Biochemist: The target is dynein light chain from Opisthorchiidae: MSEETQQRAVVKSAVMSEEMLNEAIYISADVVKKHKKQKKIAEEVKKAMDKKYGPTWHCVVGKDYGSFVTFDAKNLLFFYLDDQAILLFKRG

The starting nanobody, numbered sequentially along its chain, is: QVQLVESGGGSVQAGGSLRLSCVASGDDLSRLAVGWFRQAPGKEREGVAALRPSRGLEYYADSVKGRFTVSLDNAKNTVYLQMNSLKPEDTALYYCAADSSPRLLVVGESQADYWGQGTQVTVSA

In silico complex, binder last:
Amino acid sequence: MSEETQQRAVVKSAVMSEEMLNEAIYISADVVKKHKKQKKIAEEVKKAMDKKYGPTWHCVVGKDYGSFVTFDAKNLLFFYLDDQAILLFKRG
Amino acid sequence: QVQLVESGGGSVQAGGSLRLSCVASGDDLSRLAVGWFRQAPGKEREGVAALRPSRGLEYYADSVKGRFTVSLDNAKNTVYLQMNSLKPEDTALYYCAADSSPRLLVVGESQADYWGQGTQVTVSA
């Protein structure tokens, strides 16, 4: 059934190029398919972003939370992937 | 070359529903990123919903979440946009777009490889 095999992304806030935004969502989708623990998801997403775009990325994964962070220009994304809220930003 | 032809646009009262169709030829949509964009008069074009079938990944703009559903019929090589609970703010020219790269999935101005001609959706109060 398509809904059981589909992931759904909803972007809440983005200050990021279109290309990087798409790649960040694809990276996150792959990681979420492989890992279910939120800390592991955050770790793997951060590592993949560091590898592709250079350090220093930070990632927070949870169900529902507020956030406010300082970030390097054009390197912030907050989105839901199914029920997982993912905050991703570069600083440092 | 991929050709995309939209249909299903029209006029409807607020709260109503429409189903847009986009038929593709020249390649299988299941191998592409496929999406719906819209442009209202005086506004920039925005991504509405998208599907990467090979990844099982759907995208929705926050403004249409829960009201619109994107789907693909592989046999007909057709992508649909089911639009429910329509609002006057949904009035726009709706475009189907497809791309062989991973870039099409999200909002903002997109440089997708293939575009349809668009189908008008008008929602009256």

All structures and binding effects here are predictions from modelled interfaces, not measurements.

What happens in the first step, with the binder swaps E58Q and L104H?

Structural biologist: Predicted affinity increases, and this becomes the parent sequence for further swaps. Binder Q58 keeps its backbone pairing with target Q7 and A9 and adds a hydrogen bond to target R8. In CDR3, leucine 104 only grazed target N22, whereas the histidine's backbone bonds to target Y26. Either new bond could contribute.

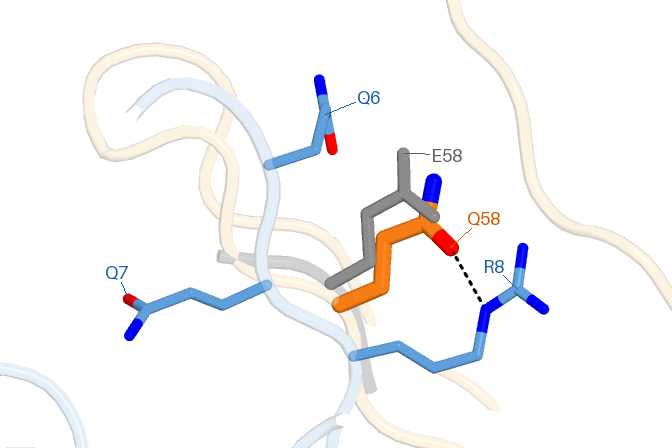
E58Q, with the old side chain gray, the new one orange, and target Q6, Q7 and R8 blue. Throughout, dashed lines are the polar contacts of just the one model drawn; only those that persist from model to model count as bonds in the text.

Biochemist: What about R55I, Y59K, P102L and Q111R?

Structural biologist: That variant is far inferior by the score, with no reliable binding pose. In the parent sequence, binder R55 forms a salt bridge with target D30, binder Y59 rests on target V11, and binder Q111 bonds to the backbone of target E18. Isoleucine cannot make that bridge, which is one possible cause.

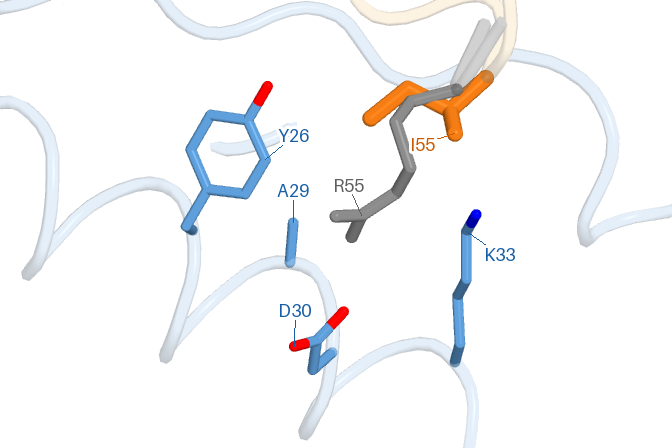
R55I overlaid on the parent's pose, near target Y26, D30 and K33.

Biochemist: How do G56S, L57V, Y59R and S110H fare?

Structural biologist: Predicted affinity decreases sharply, and the binder cannot be placed with confidence. The parent's L57 lies against target Q7, Y26 and A29, while its S110 hydrogen-bonds to target E18. Valine may be too short for that patch, and arginine may suit target V11 less than tyrosine does.

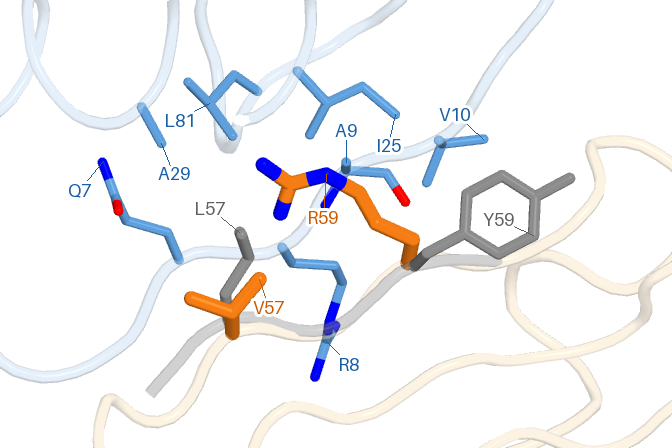
Y59R and L57V overlaid on the parent's pose, near target Q7, A9, V10 and A29.

Biochemist: And L105R with S110T?

Structural biologist: The pair is inferior by the score. Binder position 105 loses its backbone bond to target N22, and the arginine merely brushes target Y26. Threonine keeps a side-chain bond to target E18 but loses serine's backbone bond. Binder E109 also comes near that glutamate, possibly adding repulsion.

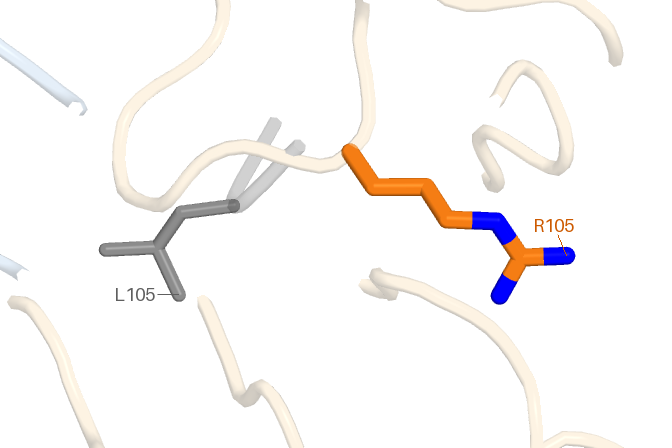
L105R, with the old binder laid onto the new pose and no target residue close enough to draw.

Biochemist: What comes of G56Y and Y59N?

Structural biologist: A large decrease in predicted affinity. Binder Y56 keeps the backbone pairing with target Q7 and adds contact with target E4 and Q6. Binder N59 bonds to target A9 but gives up tyrosine's contact with target V11. Losing that nonpolar cover may matter, as may the lost bond from binder H104 to target Y26.

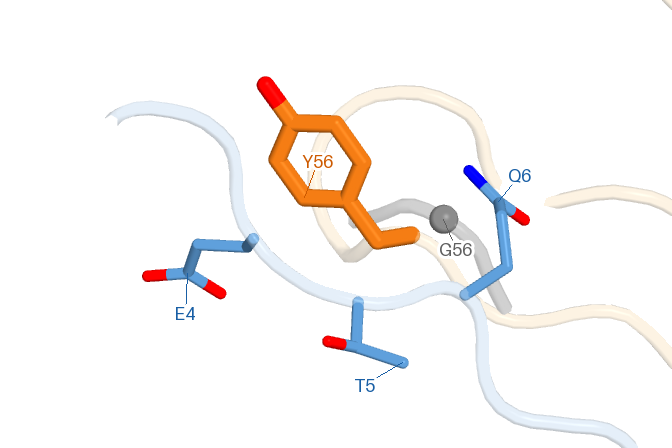
G56Y beside target E4, T5 and Q6.

Biochemist: Suppose the step is L57V with S110R.

Structural biologist: By the score, it is far inferior. Where leucine reached target Q7, Y26 and A29, valine meets only Y26. Arginine hardly reaches target E18, which serine held through both backbone and side chain. An opposite charge seems no guarantee of a good partner, though either swap could drive the loss.

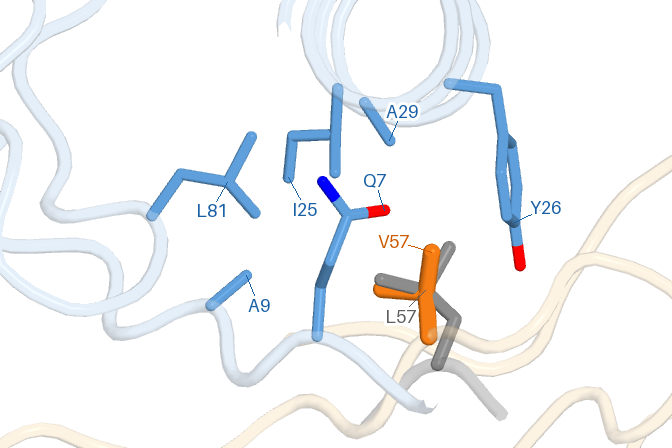
L57V among target Q7, I25, Y26 and A29.

Biochemist: What do S101R, L105I, V106L and V107I do?

Structural biologist: They increase predicted affinity, and all four enter the parent sequence. Binder I105 preserves the backbone bond to target N22, while binder I107 keeps contact with target L21 but leaves N22. Binder R101 and L106 have no steady partner. Elsewhere, binder R55 gains contact with target A29 and K33, but the two bonds from the first step disappear. The contacts do not clearly explain the gain.

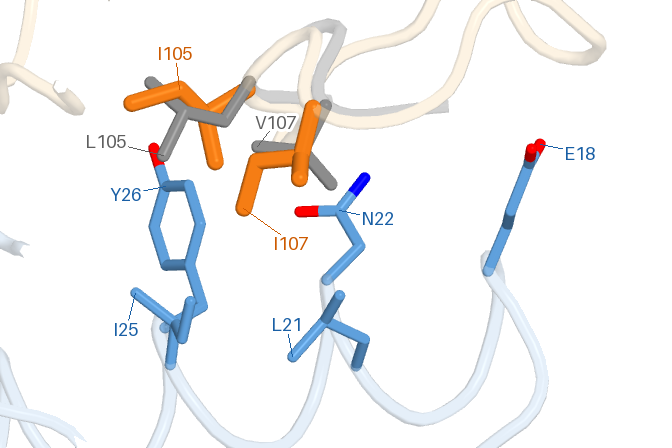
V107I and L105I near target L21, N22, I25 and Y26.

Biochemist: How about P53A, D99S, P102R and I107V?

Structural biologist: This set is superior by the score and becomes the parent sequence. The restored valine touches target N22 again, alongside L21. The other three positions make no lasting target contact before or after. However, binder Y60 gains backbone pairing with target V11, and binder R103 gains a backbone bond to target N22 and contact with E23. Removing two prolines may let the loops settle differently, but no swap is isolated.

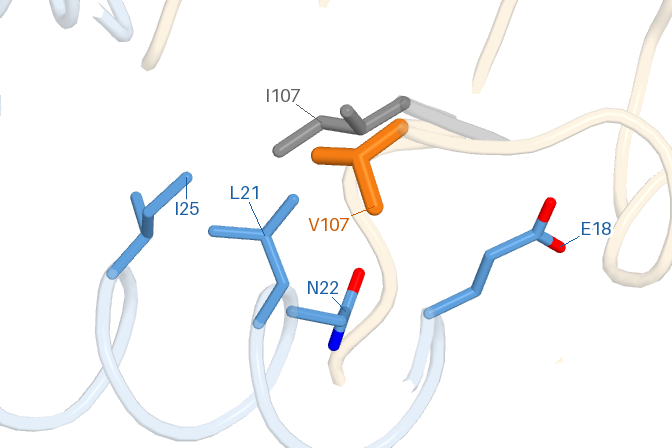
I107V near target E18, L21, N22 and I25.

Biochemist: Where do R55L, R103V, H104E and Q111R lead?

Structural biologist: Predicted affinity decreases greatly, and no dependable pose emerges. In the parent sequence, binder R55 and R103 both form salt bridges with target D30, and R103 also pairs with target E23. Binder H104 bonds to target E19. Removing both arginines and introducing glutamate probably suits this acidic helix poorly.

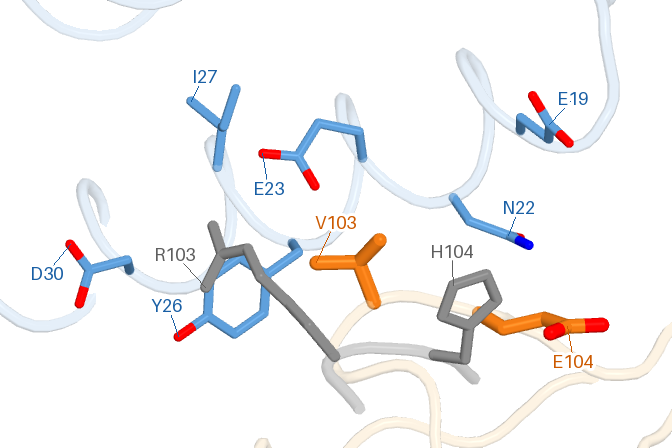
R103V and H104E near target E19, E23, Y26 and D30.

Biochemist: And R55Y, R103N, H104T and G108Y?

Structural biologist: The result is far inferior by the score. Binder Y55 lies against target Y26, A29 and K33, and binder Y108 adds contact with target E18 and L21. Yet the salt bridges to target E23 and D30 vanish, and binder N103 and T104 only skim the helix. Added aromatic contact apparently cannot compensate.

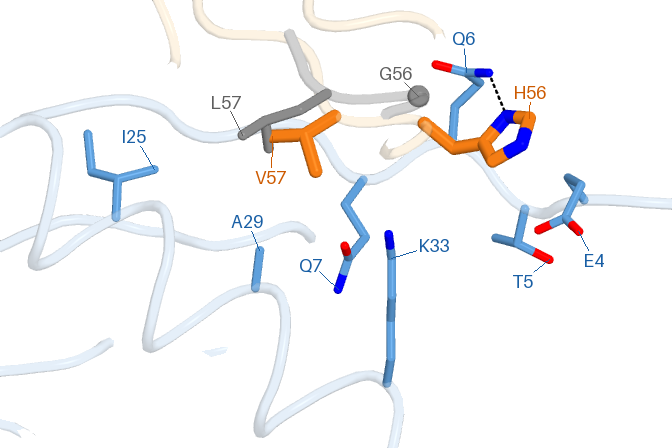
G56H and L57V, from the following step, near target Q6, Q7 and A29.

Biochemist: What is the effect of G56H with L57V, made on that same parent sequence?

Structural biologist: Predicted affinity decreases steeply. Histidine retains glycine's backbone pairing with target Q7 and adds a bond to target Q6, but valine loses leucine's close fit against target Q7 and Y26. Every variant with L57V has fared badly, suggesting that leucine's reach matters, although that swap never comes alone.

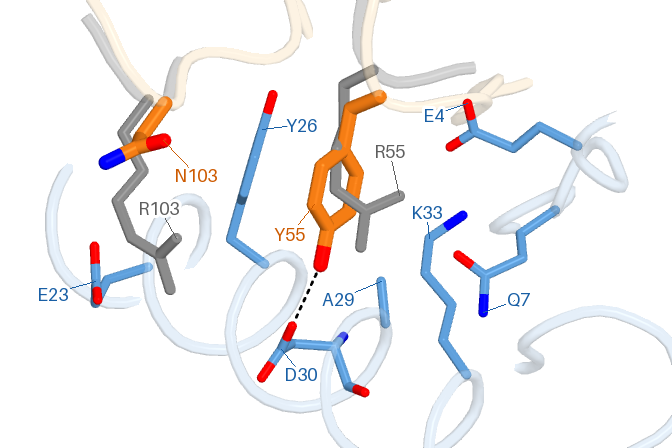
R55Y and R103N, from the preceding step, near target E23, Y26, D30 and K33.

Biochemist: What follows from G56R, R101N, R103T and Q111E?

Structural biologist: It is far inferior to the parent sequence by the score. Binder R56 gains a bond to target T5, and binder position 111 shifts its bond from target E18 to N22. But the parent's R101 pairs with target E19, and its R103 with target E23 and D30, and neither replacement holds any steady contact. Those missing salt bridges are a plausible cause.

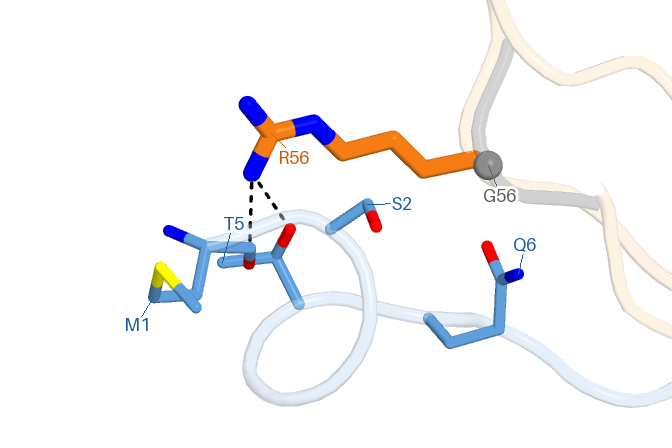
G56R beside target M1, S2, T5 and Q6.

Biochemist: How does the binder respond to R55N, R103T, V107L and G108R?

Structural biologist: Its predicted affinity decreases a great deal. Binder N55 has only a backbone bond to target K33, binder T103 disengages, and binder L107 keeps target L21 but loses N22. The new R108 touches target E18 without forming a salt bridge, so an arginine there does not seem to replace the two removed.

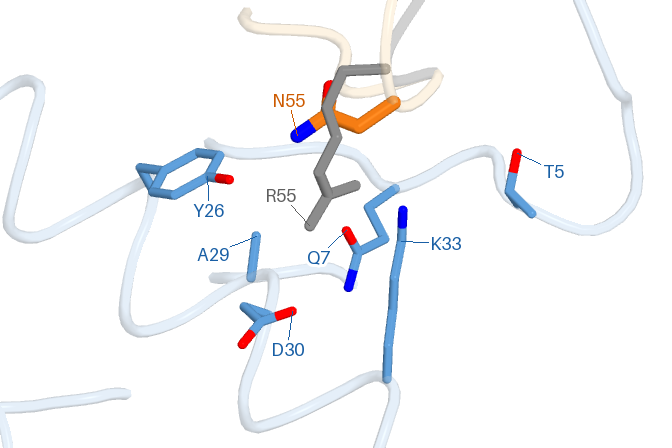
R55N near target Q7, Y26, D30 and K33.

Biochemist: What about G108R with S110H?

Structural biologist: By the score, that is inferior. Both larger side chains press against target E18, and histidine still hydrogen-bonds to it, but serine's backbone bond is gone. Binder R103 also loses its bond to target N22 and its close fit against E23. Extra bulk may displace the loop.

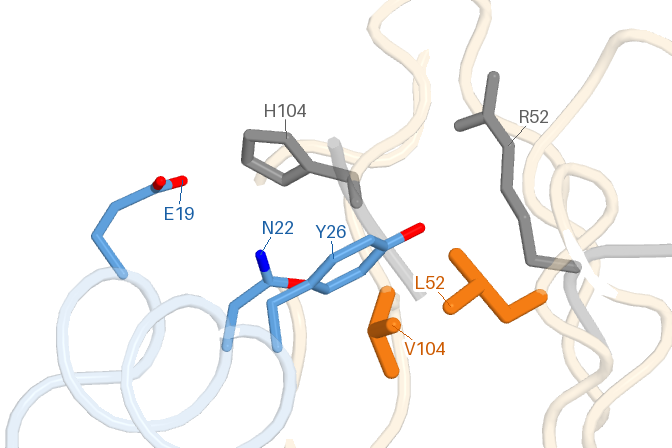
H104V and R52L, from the following step, overlaid on the parent's pose near target E19, N22 and Y26.

Biochemist: And R52L, L57E, H104V and Q111E?

Structural biologist: Predicted affinity decreases sharply, leaving no trustworthy pose. The parent's L57 rests on target Q7 and Y26, its H104 bonds to target E19, and its Q111 bonds to the backbone of target E18. The swaps put charge at a packing position, remove histidine's polar ring and add an acid near target acids. Any of these could hurt.

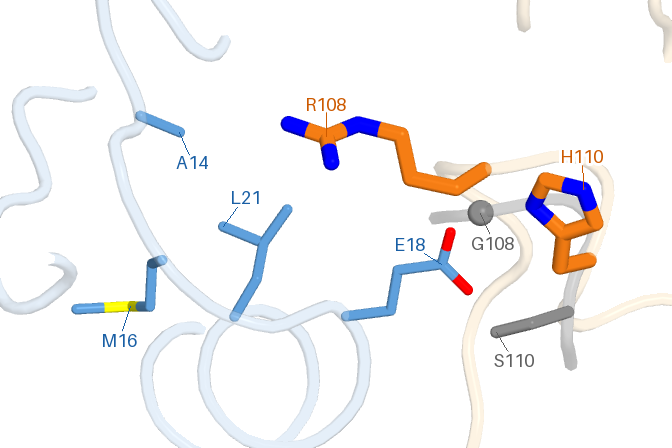
G108R and S110H, from the preceding step, near target M16, E18 and L21.

Biochemist: How do R55N, R103Y, E109S and Q111Y compare?

Structural biologist: They are far inferior by the score. The salt bridges from binder positions 55 and 103 give way to a backbone bond to target K33 and contact with target N22. Binder Y111 leans on target E19 but loses the bond to E18, while binder position 109 stays marginal. This again points to charge pairing along the helix.

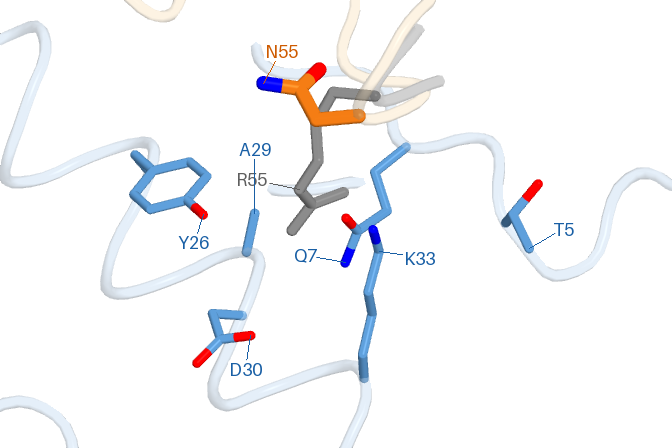
R55N beside target Y26, A29, D30 and K33.

Biochemist: What happens with G56S, Y59H, H104R and L106W?

Structural biologist: There is a large decrease in predicted affinity. Binder R104 forms a salt bridge with target E19, but binder R101 loses its own, and histidine's contacts with target N22 and Y26 go. Binder position 59 shifts from target V11 to A9. New contacts from binder S56 to target Q6 and binder W106 to target L21 apparently fall short.

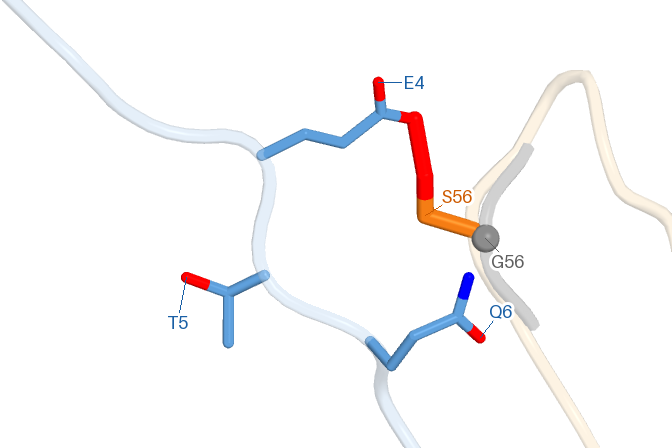
G56S beside target E4, T5 and Q6.

Biochemist: And a step with Q58N and R101F?

Structural biologist: Predicted affinity decreases. Binder N58 retains the backbone pairing and bonds to target Q6, but the shorter side chain no longer lies along target R8. Phenylalanine loses the salt bridge to target E19 and finds no other partner. Either loss could be responsible.

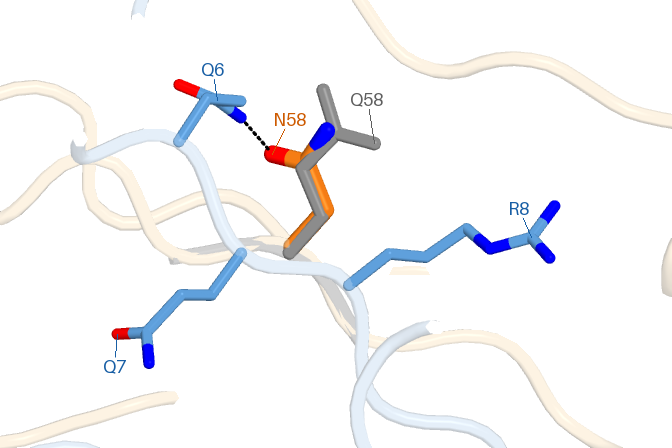
Q58N beside target Q6, Q7 and R8.

Biochemist: What do R55Y, G56L, L57F and S110N give?

Structural biologist: A variant far inferior by the score. Binder F57 reaches a nonpolar patch of target A9, I25, A29 and L81, binder L56 meets target E4 and Q6, and binder N110 keeps both bonds to target E18. However, binder Y55 trades the salt bridge with target D30 for hydrogen bonds, and binder Y60 loses its pairing with target V11. The added bulk may disturb the wider fit.

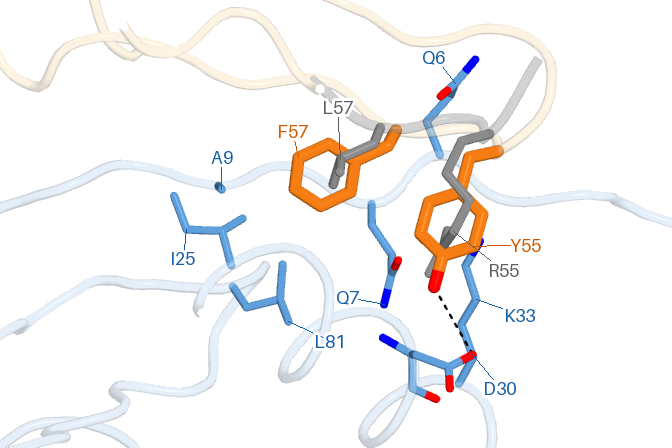
R55Y and L57F among target A9, I25, D30, K33 and L81.

Biochemist: Which design comes out best overall?

Structural biologist: The parent sequence from the eighth step, which is far superior to the start by the score and has a confidently modelled interface. It carries P53A, E58Q, D99S, S101R, P102R, L104H, L105I and V106L, with valine restored at 107: QVQLVESGGGSVQAGGSLRLSCVASGDDLSRLAVGWFRQAPGKEREGVAALRASRGLQYYADSVKGRFTVSLDNAKNTVYLQMNSLKPEDTALYYCAASSRRRHILVGESQADYWGQGTQVTVSA

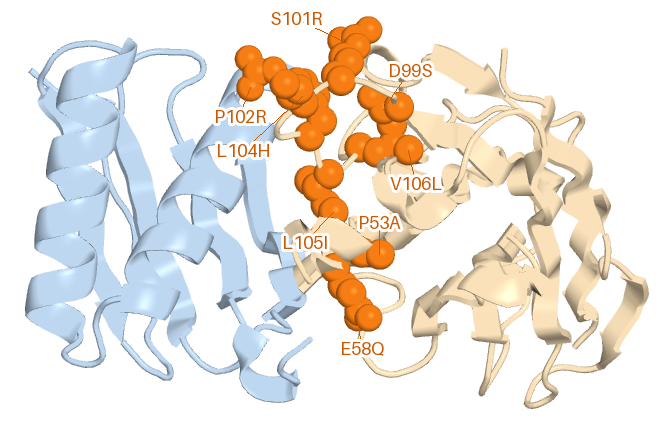
The final complex, with the target pale blue, the binder pale orange and side chains that differ from the start as orange spheres.

Biochemist: So what does this target want from a binder?

Structural biologist: The predictions favor a binder that engages both a strand and a helix. Along the strand, binder G56, Q58 and Y60 pair backbone to backbone with target Q7, A9 and V11. Leucine is favored at binder position 57, between target Q7 and Y26, and tyrosine at 59, over target V11. The binder's framework D62 adds a salt bridge to target K12.

Along the acidic helix, they favor binder arginines at 55, 101 and 103, facing target D30, E19 and E23, with histidine at 104. Compact nonpolar side chains suit binder positions 105 and 107, near target L21 and N22, while neutral, polar S110 and Q111 supply hydrogen bonds to target E18.

They disfavor removing those arginines, shortening binder L57, replacing binder Y59, or enlarging binder G56, G108 and S110, even when new contacts appear. Because the swaps always come in groups, these preferences are inferences from recurring patterns.